Nanobody designs against a PIN domain nuclease from an Acidobacteriota bacterium

Target sequence: MKYLLDTSVFLWGVAAEERLNVMAQEVLTAASSELYLSVAGTWEIAIKFALGSLPLPKAPSEYIPYAQRLWSIQTLNITQEHALRAGELPAHHRDPFDRMIIAQALSERMTLLTADRVLQKYKVNLIYCGK

Starting nanobody, numbered sequentially along the chain: QVQLVESGGGLVQPGGSLRLSCAASGITIRKHVVGWYRQAPGKQRELVARSGRGSRTIYADSVKGRFTISRDNDKSTVYLQMNSLKPEDTAVYYCNITIINSETLAFRESWGQGTQVTVSS

All structures and binding changes described here come from computational prediction, and none has been measured.

1. The first candidate makes the substitution S102R in the binder's CDR3, and predicted binding is sharply reduced. Serine lies against target A16 and hydrogen bonds to target E18 and, through its backbone, to target R19. Arginine trades these for a salt bridge with E18, while binder F107 loses touch with target A15. The charge pair apparently cannot replace a small residue's close fit, and the starting sequence remains the working design.

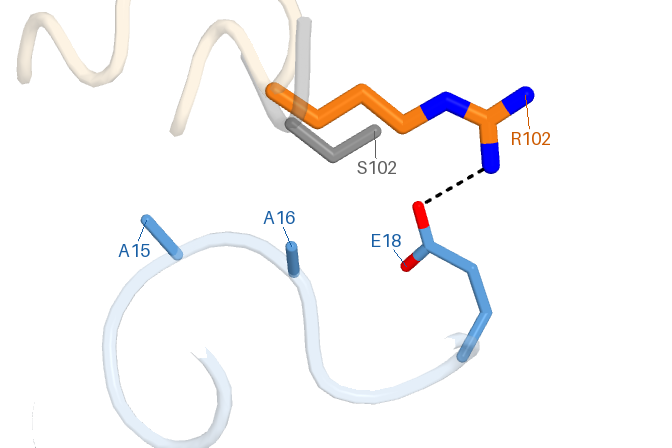
S102R with target A15, A16 and E18, showing the old side chain in gray, the new one in orange and target residues in blue. In every panel, a dashed line is a polar contact in that particular model; some don't hold up in repeat predictions, and the text doesn't count them.

2. With R50Y in CDR2, predicted binding is much weaker. Both side chains rest against target L70, but only arginine hydrogen bonds to the backbone of target R69. Its long, flexible side chain probably reaches an acceptor that the rigid tyrosine ring cannot. R50 stays.

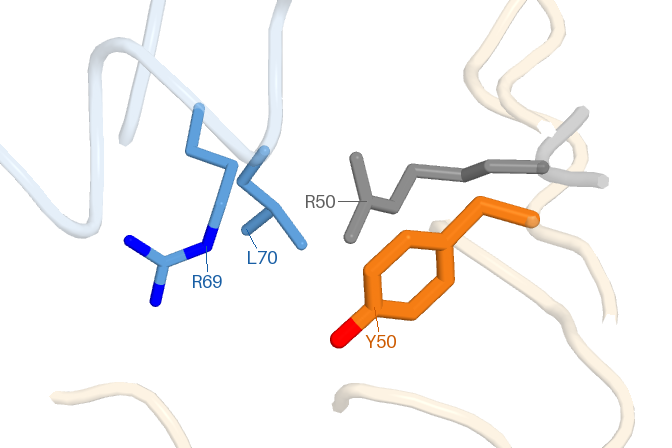
R50Y with target R69 and L70.

3. S55V, also in CDR2, reduces predicted binding. Serine makes a backbone-to-backbone hydrogen bond with target T29 and also bonds to the backbone of target A31. Valine has only a nonpolar contact with target A30. Because even the main-chain bond disappears, the branched side chain seems to shift the loop, and it is not kept.

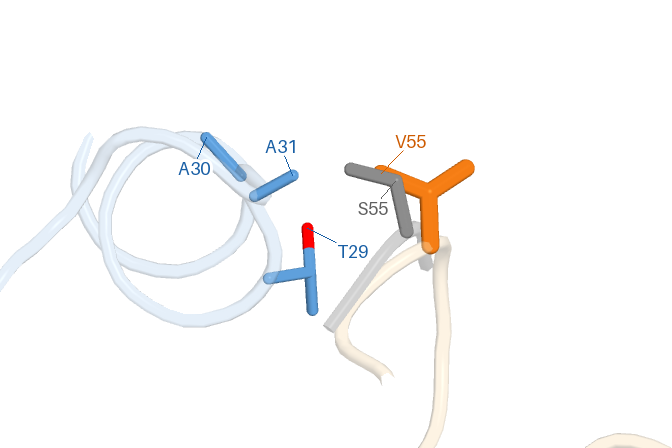
S55V with target T29, A30 and A31.

4. The next candidate carries S55F, and its predicted binding is weaker than the working design's. Phenylalanine finds target W71 but gives up the hydrogen bonds to target T29 and A31. Hydrophobic side chains of different sizes lose the same bonds, which suggests that this position needs a small polar residue close to the target's main chain. Serine is retained.

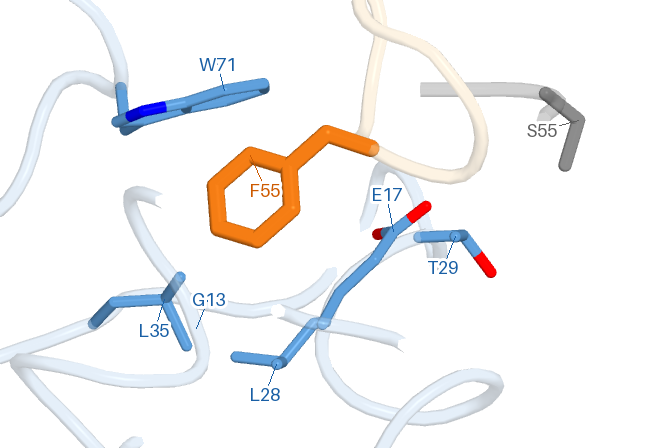
S55F, with the old binder laid onto the new pose, and target G13, E17, L28, T29, L35 and W71.

5. G52L in CDR2 improves predicted binding. Glycine only grazes target W71, whereas leucine settles against its indole ring. Covering this large aromatic surface with a nonpolar side chain plausibly outweighs the loss of binder R56's hydrogen bond to the backbone of target S33. This candidate becomes the working design.

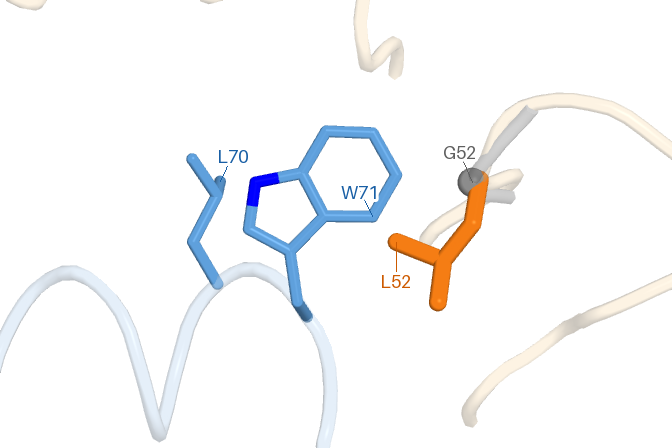
G52L with target L70 and W71.

6. Shortening a CDR2 side chain with I58V leaves predicted binding essentially unchanged. Isoleucine sits against S72 in a target loop, and valine hardly reaches it. That contact appears to contribute little, and the working design keeps I58.

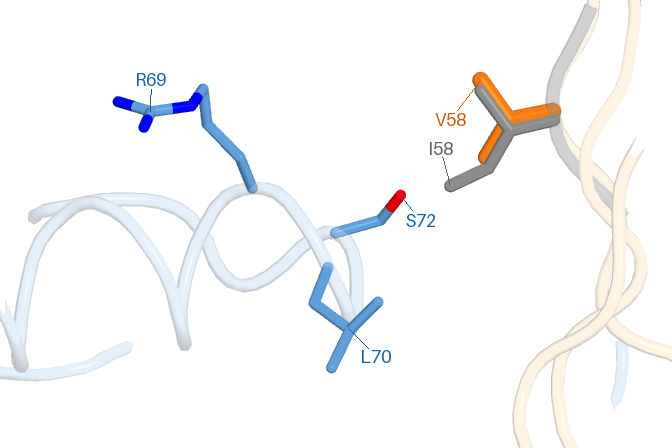
I58V with target R69, L70 and S72.

7. T98W in CDR3 makes predicted binding far weaker. Threonine contacts target L70, and tryptophan extends to Y66 on the same target helix. However, binder F107, which also uses these residues, loses its contact with target A15. The indole may crowd a patch that is already occupied, and the substitution is dropped.

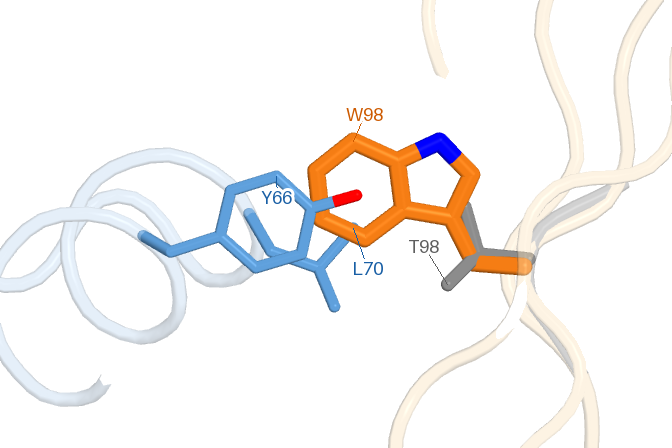
T98W with target Y66 and L70.

8. S102R is tried again, now alongside L52, and predicted binding is greatly reduced. Arginine once more gains a salt bridge with target E18 at the expense of serine's hydrogen bonds to target E18 and R19 and its contact with target A16. Binder F107 again leaves target A15. The repetition suggests a local misfit in CDR3 that the CDR2 change does not relieve, so S102 stays.

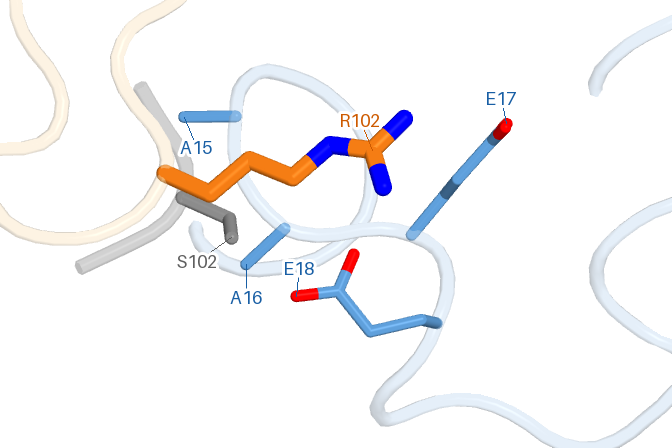
S102R with target A15, A16, E17 and E18.

9. The CDR2 substitution R56D brings a large reduction in predicted binding. Arginine lies along target T29, A30 and L35 and hydrogen bonds to the backbone of target W71 and S72. Aspartate, short and unable to donate such bonds, merely brushes target T29 and A31. Binder S55 also loses its hydrogen bonds and binder I58 leaves target S72, although binder L105 gains packing with target Y63. R56 seems to anchor its whole loop, and it is retained.

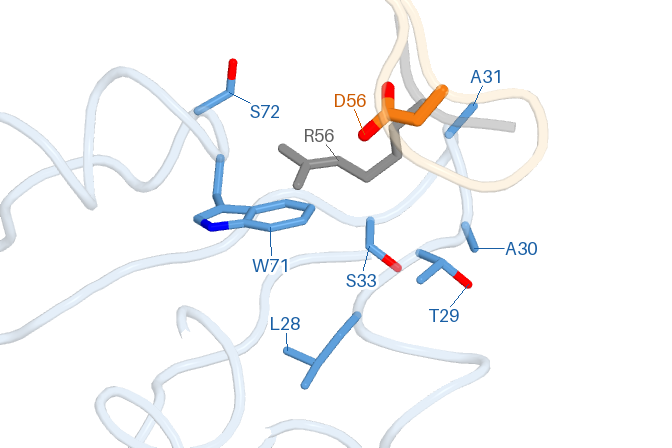
R56D with target L28, T29, A30, A31, S33, W71 and S72.

10. For the candidate with L52D, predicted binding is weaker. Aspartate still meets target W71, as leucine does, while binder I58 loses contact with target S72. A carboxylate is costly to shield from water and is probably a poorer partner for the indole than a hydrocarbon. The working design keeps L52.

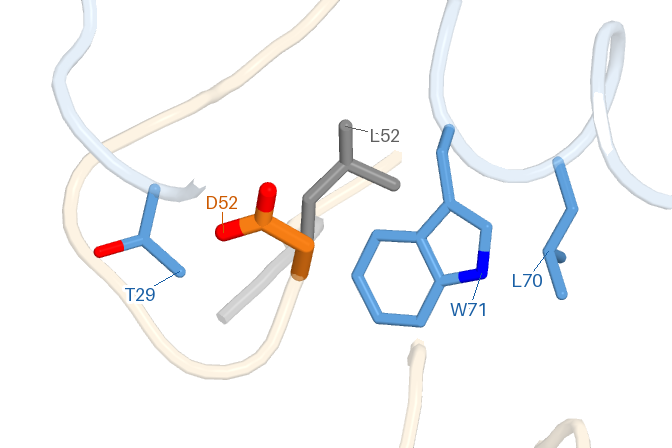
L52D with target T29, L70 and W71.

11. Combining G54D in CDR2 with I100L in CDR3 reduces predicted binding substantially. G54 skims target T29, but aspartate has no lasting target contact, and neighboring binder S55 loses its bonds to target T29 and A31. I100 fits against target A15 and W71, whereas leucine only brushes these and target V14 and L70. Either lost glycine flexibility or altered side-chain branching could be responsible. The effects cannot be separated, and neither substitution is kept.

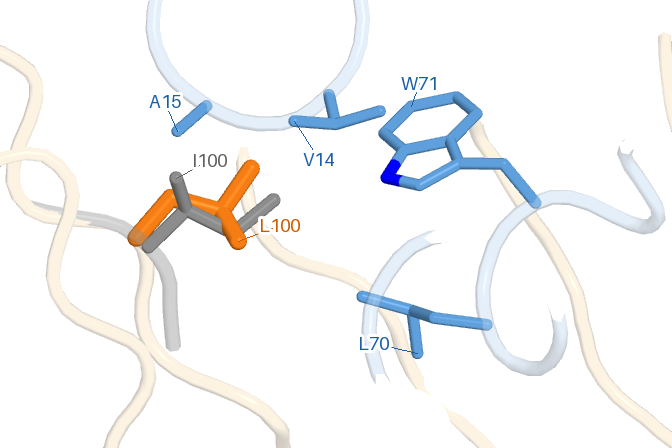
I100L with target V14, A15, L70 and W71.

12. With T98Y, predicted binding is reduced. Tyrosine adds target Y66 to threonine's contact with target L70, and binder L105 gains packing with target Y63. These gains do not explain the outcome. Together with the larger drop for tryptophan, the result suggests that there is too little room here for an aromatic ring. T98 stays in the working design.

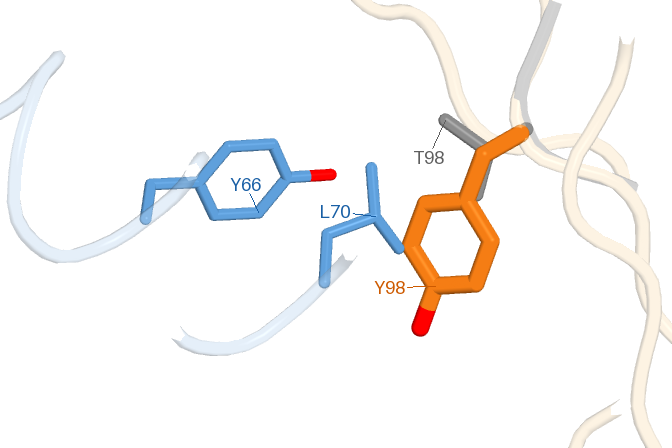
T98Y with target Y66 and L70.

13. R53G removes a CDR2 side chain, and predicted binding is stronger. Arginine forms a salt bridge with target E17, hydrogen bonds to the backbone of target G13 and leans on target E17 and W71. Glycine only skims target T29, so the contacts do not account for the gain. Perhaps glycine relaxes the turn, or the arginine costs more to order and desolvate than it returns. This candidate is the new working design.

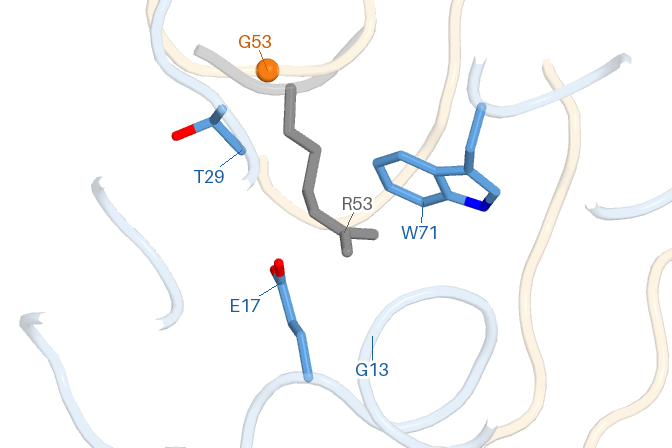
R53G with target G13, E17, T29 and W71.

14. After L52P, predicted binding is about the same. Proline lies against target W71 as leucine does, and binder R56 exchanges packing with target A30 for a hydrogen bond to its backbone. Either nonpolar side chain seems able to cover the indole. The working design continues with L52.

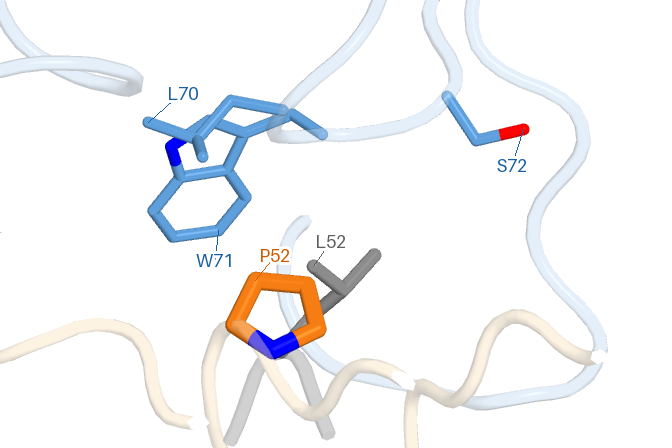
L52P with target L70, W71 and S72.

15. The CDR3 substitution F107I weakens predicted binding. Phenylalanine spans target V14 and A15 on one helix and Y63, Y66, A67 and L70 on another. Isoleucine reaches only A15, Y63 and Y66. Binder V33 also loses target L70 and binder I100 loses target W71, though binder L105 picks up target L56. The broad, flat ring probably fills this hydrophobic site more completely, and F107 is retained.

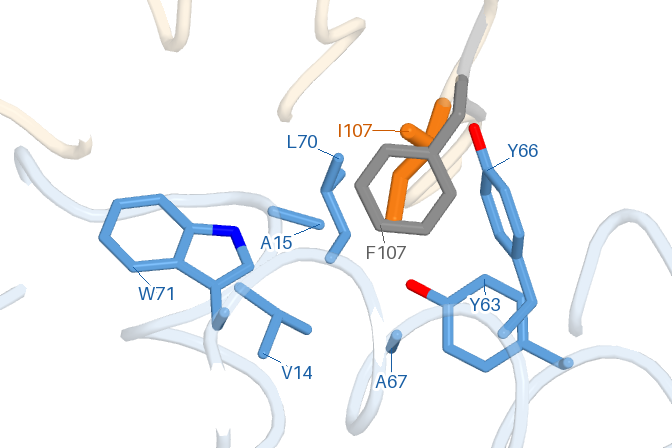
F107I with target V14, A15, Y63, Y66, A67, L70 and W71.

16. The next candidate pairs V33I in CDR1 with R56F in CDR2, and predicted binding is far weaker. Isoleucine preserves valine's contacts with target L70 and W71. Phenylalanine rests against target T29 and A31 but lacks arginine's reach to target L35 and its hydrogen bonds to the backbone of target T29, W71 and S72. Binder S55 loses its bond to T29, and binder I100 leaves W71. The R56D result makes arginine's removal the likelier cause, but V33I is not tested alone. Both are dropped.

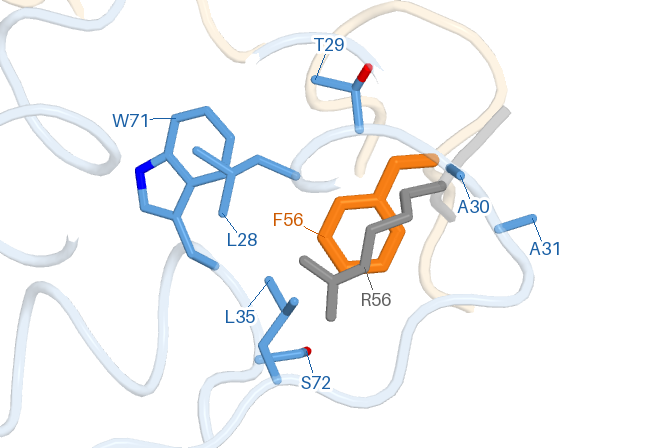
R56F with target L28, T29, A30, A31, L35, W71 and S72.

17. With A106I in CDR3, predicted binding is heavily reduced. Alanine and isoleucine both contact P57 in a target loop, and binder L105 now touches it too. No lost contact explains the drop, though a bulky, branched residue might strain the binder's loop beside F107. A106 stays.

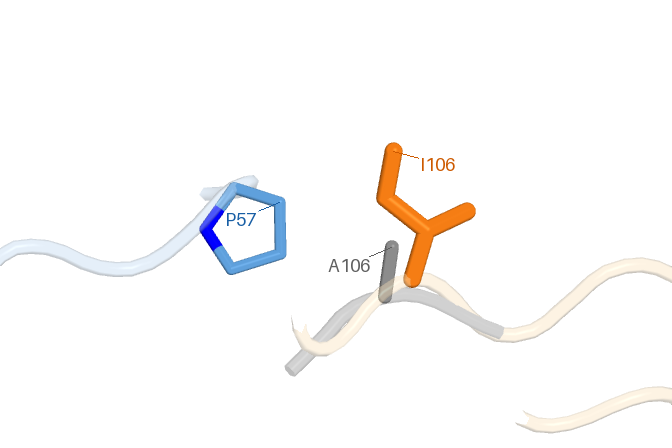
A106I with target P57.

18. L52P and T98V together improve predicted binding, and both enter the working design. Proline keeps the contact with target W71, and valine keeps the one with target L70. Binder R56 swaps packing with target A30 for a bond to its backbone, while binder V33 loses L70 and W71. Since L52P alone makes no clear difference on the same working design, T98V probably supplies the gain, possibly with help from proline. Valine replaces threonine's hydroxyl with a methyl, which should suit L70 without the bulk of an aromatic ring.

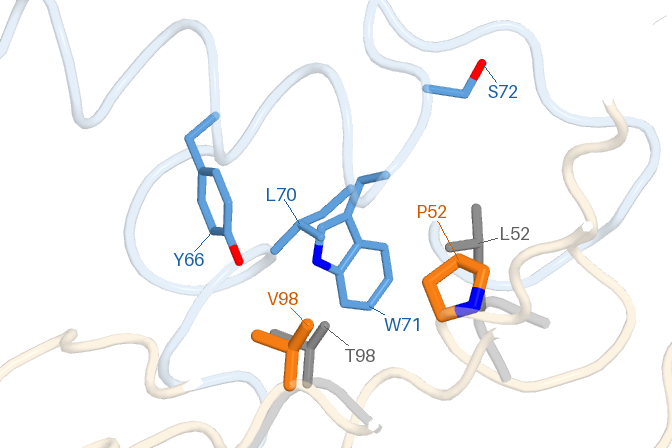
L52P and T98V with target Y66, L70, W71 and S72.

The best design overall carries G52P, R53G and T98V relative to the start. Its interface is modelled with confidence, and its predicted binding is much stronger than the starting nanobody's.

Final sequence: QVQLVESGGGLVQPGGSLRLSCAASGITIRKHVVGWYRQAPGKQRELVARSPGGSRTIYADSVKGRFTISRDNDKSTVYLQMNSLKPEDTAVYYCNIVIINSETLAFRESWGQGTQVTVSS

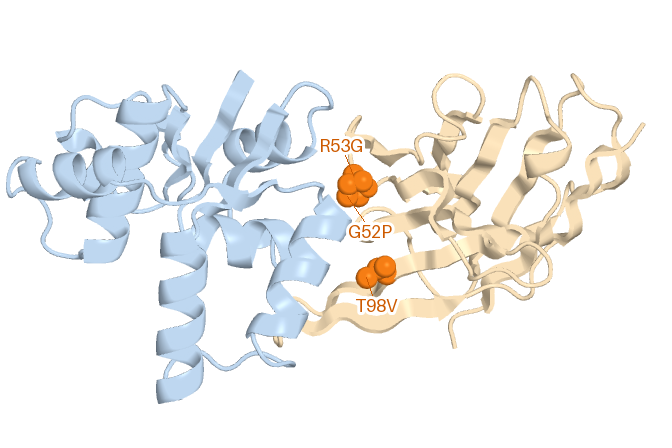
The whole final complex, with the target in pale blue, the binder in pale orange and side chains that differ from the start as orange spheres.

The predictions favor closely fitted nonpolar side chains over the target's hydrophobic helical surface. Binder F107 spans target V14, A15, Y63, Y66, A67 and L70, and does better than isoleucine. Position 98 favors a compact residue such as valine against target L70, while position 52 accepts leucine or proline against target W71.

Around this surface, the predictions favor hydrogen bonds, many of them to the target's backbone. Binder R50 reaches target R69, binder S55 holds target T29 and A31, and binder R56 links the target's T29 to S33 stretch with W71 and S72. Small residues suit the remaining tested sites: serine at binder 102 beside target E18 and R19, alanine at 106 beside target P57, and glycine at 53. Binder 58 tolerates isoleucine or valine.

The changes to avoid in the binder are aromatic rings at 50 or 98, hydrophobic bulk at 55 or 106, aspartate at 52, and removal of R56. Salt bridges are not worth pursuing for their own sake here: predicted binding is weaker with R102 paired to target E18, and stronger without R53 paired to target E17.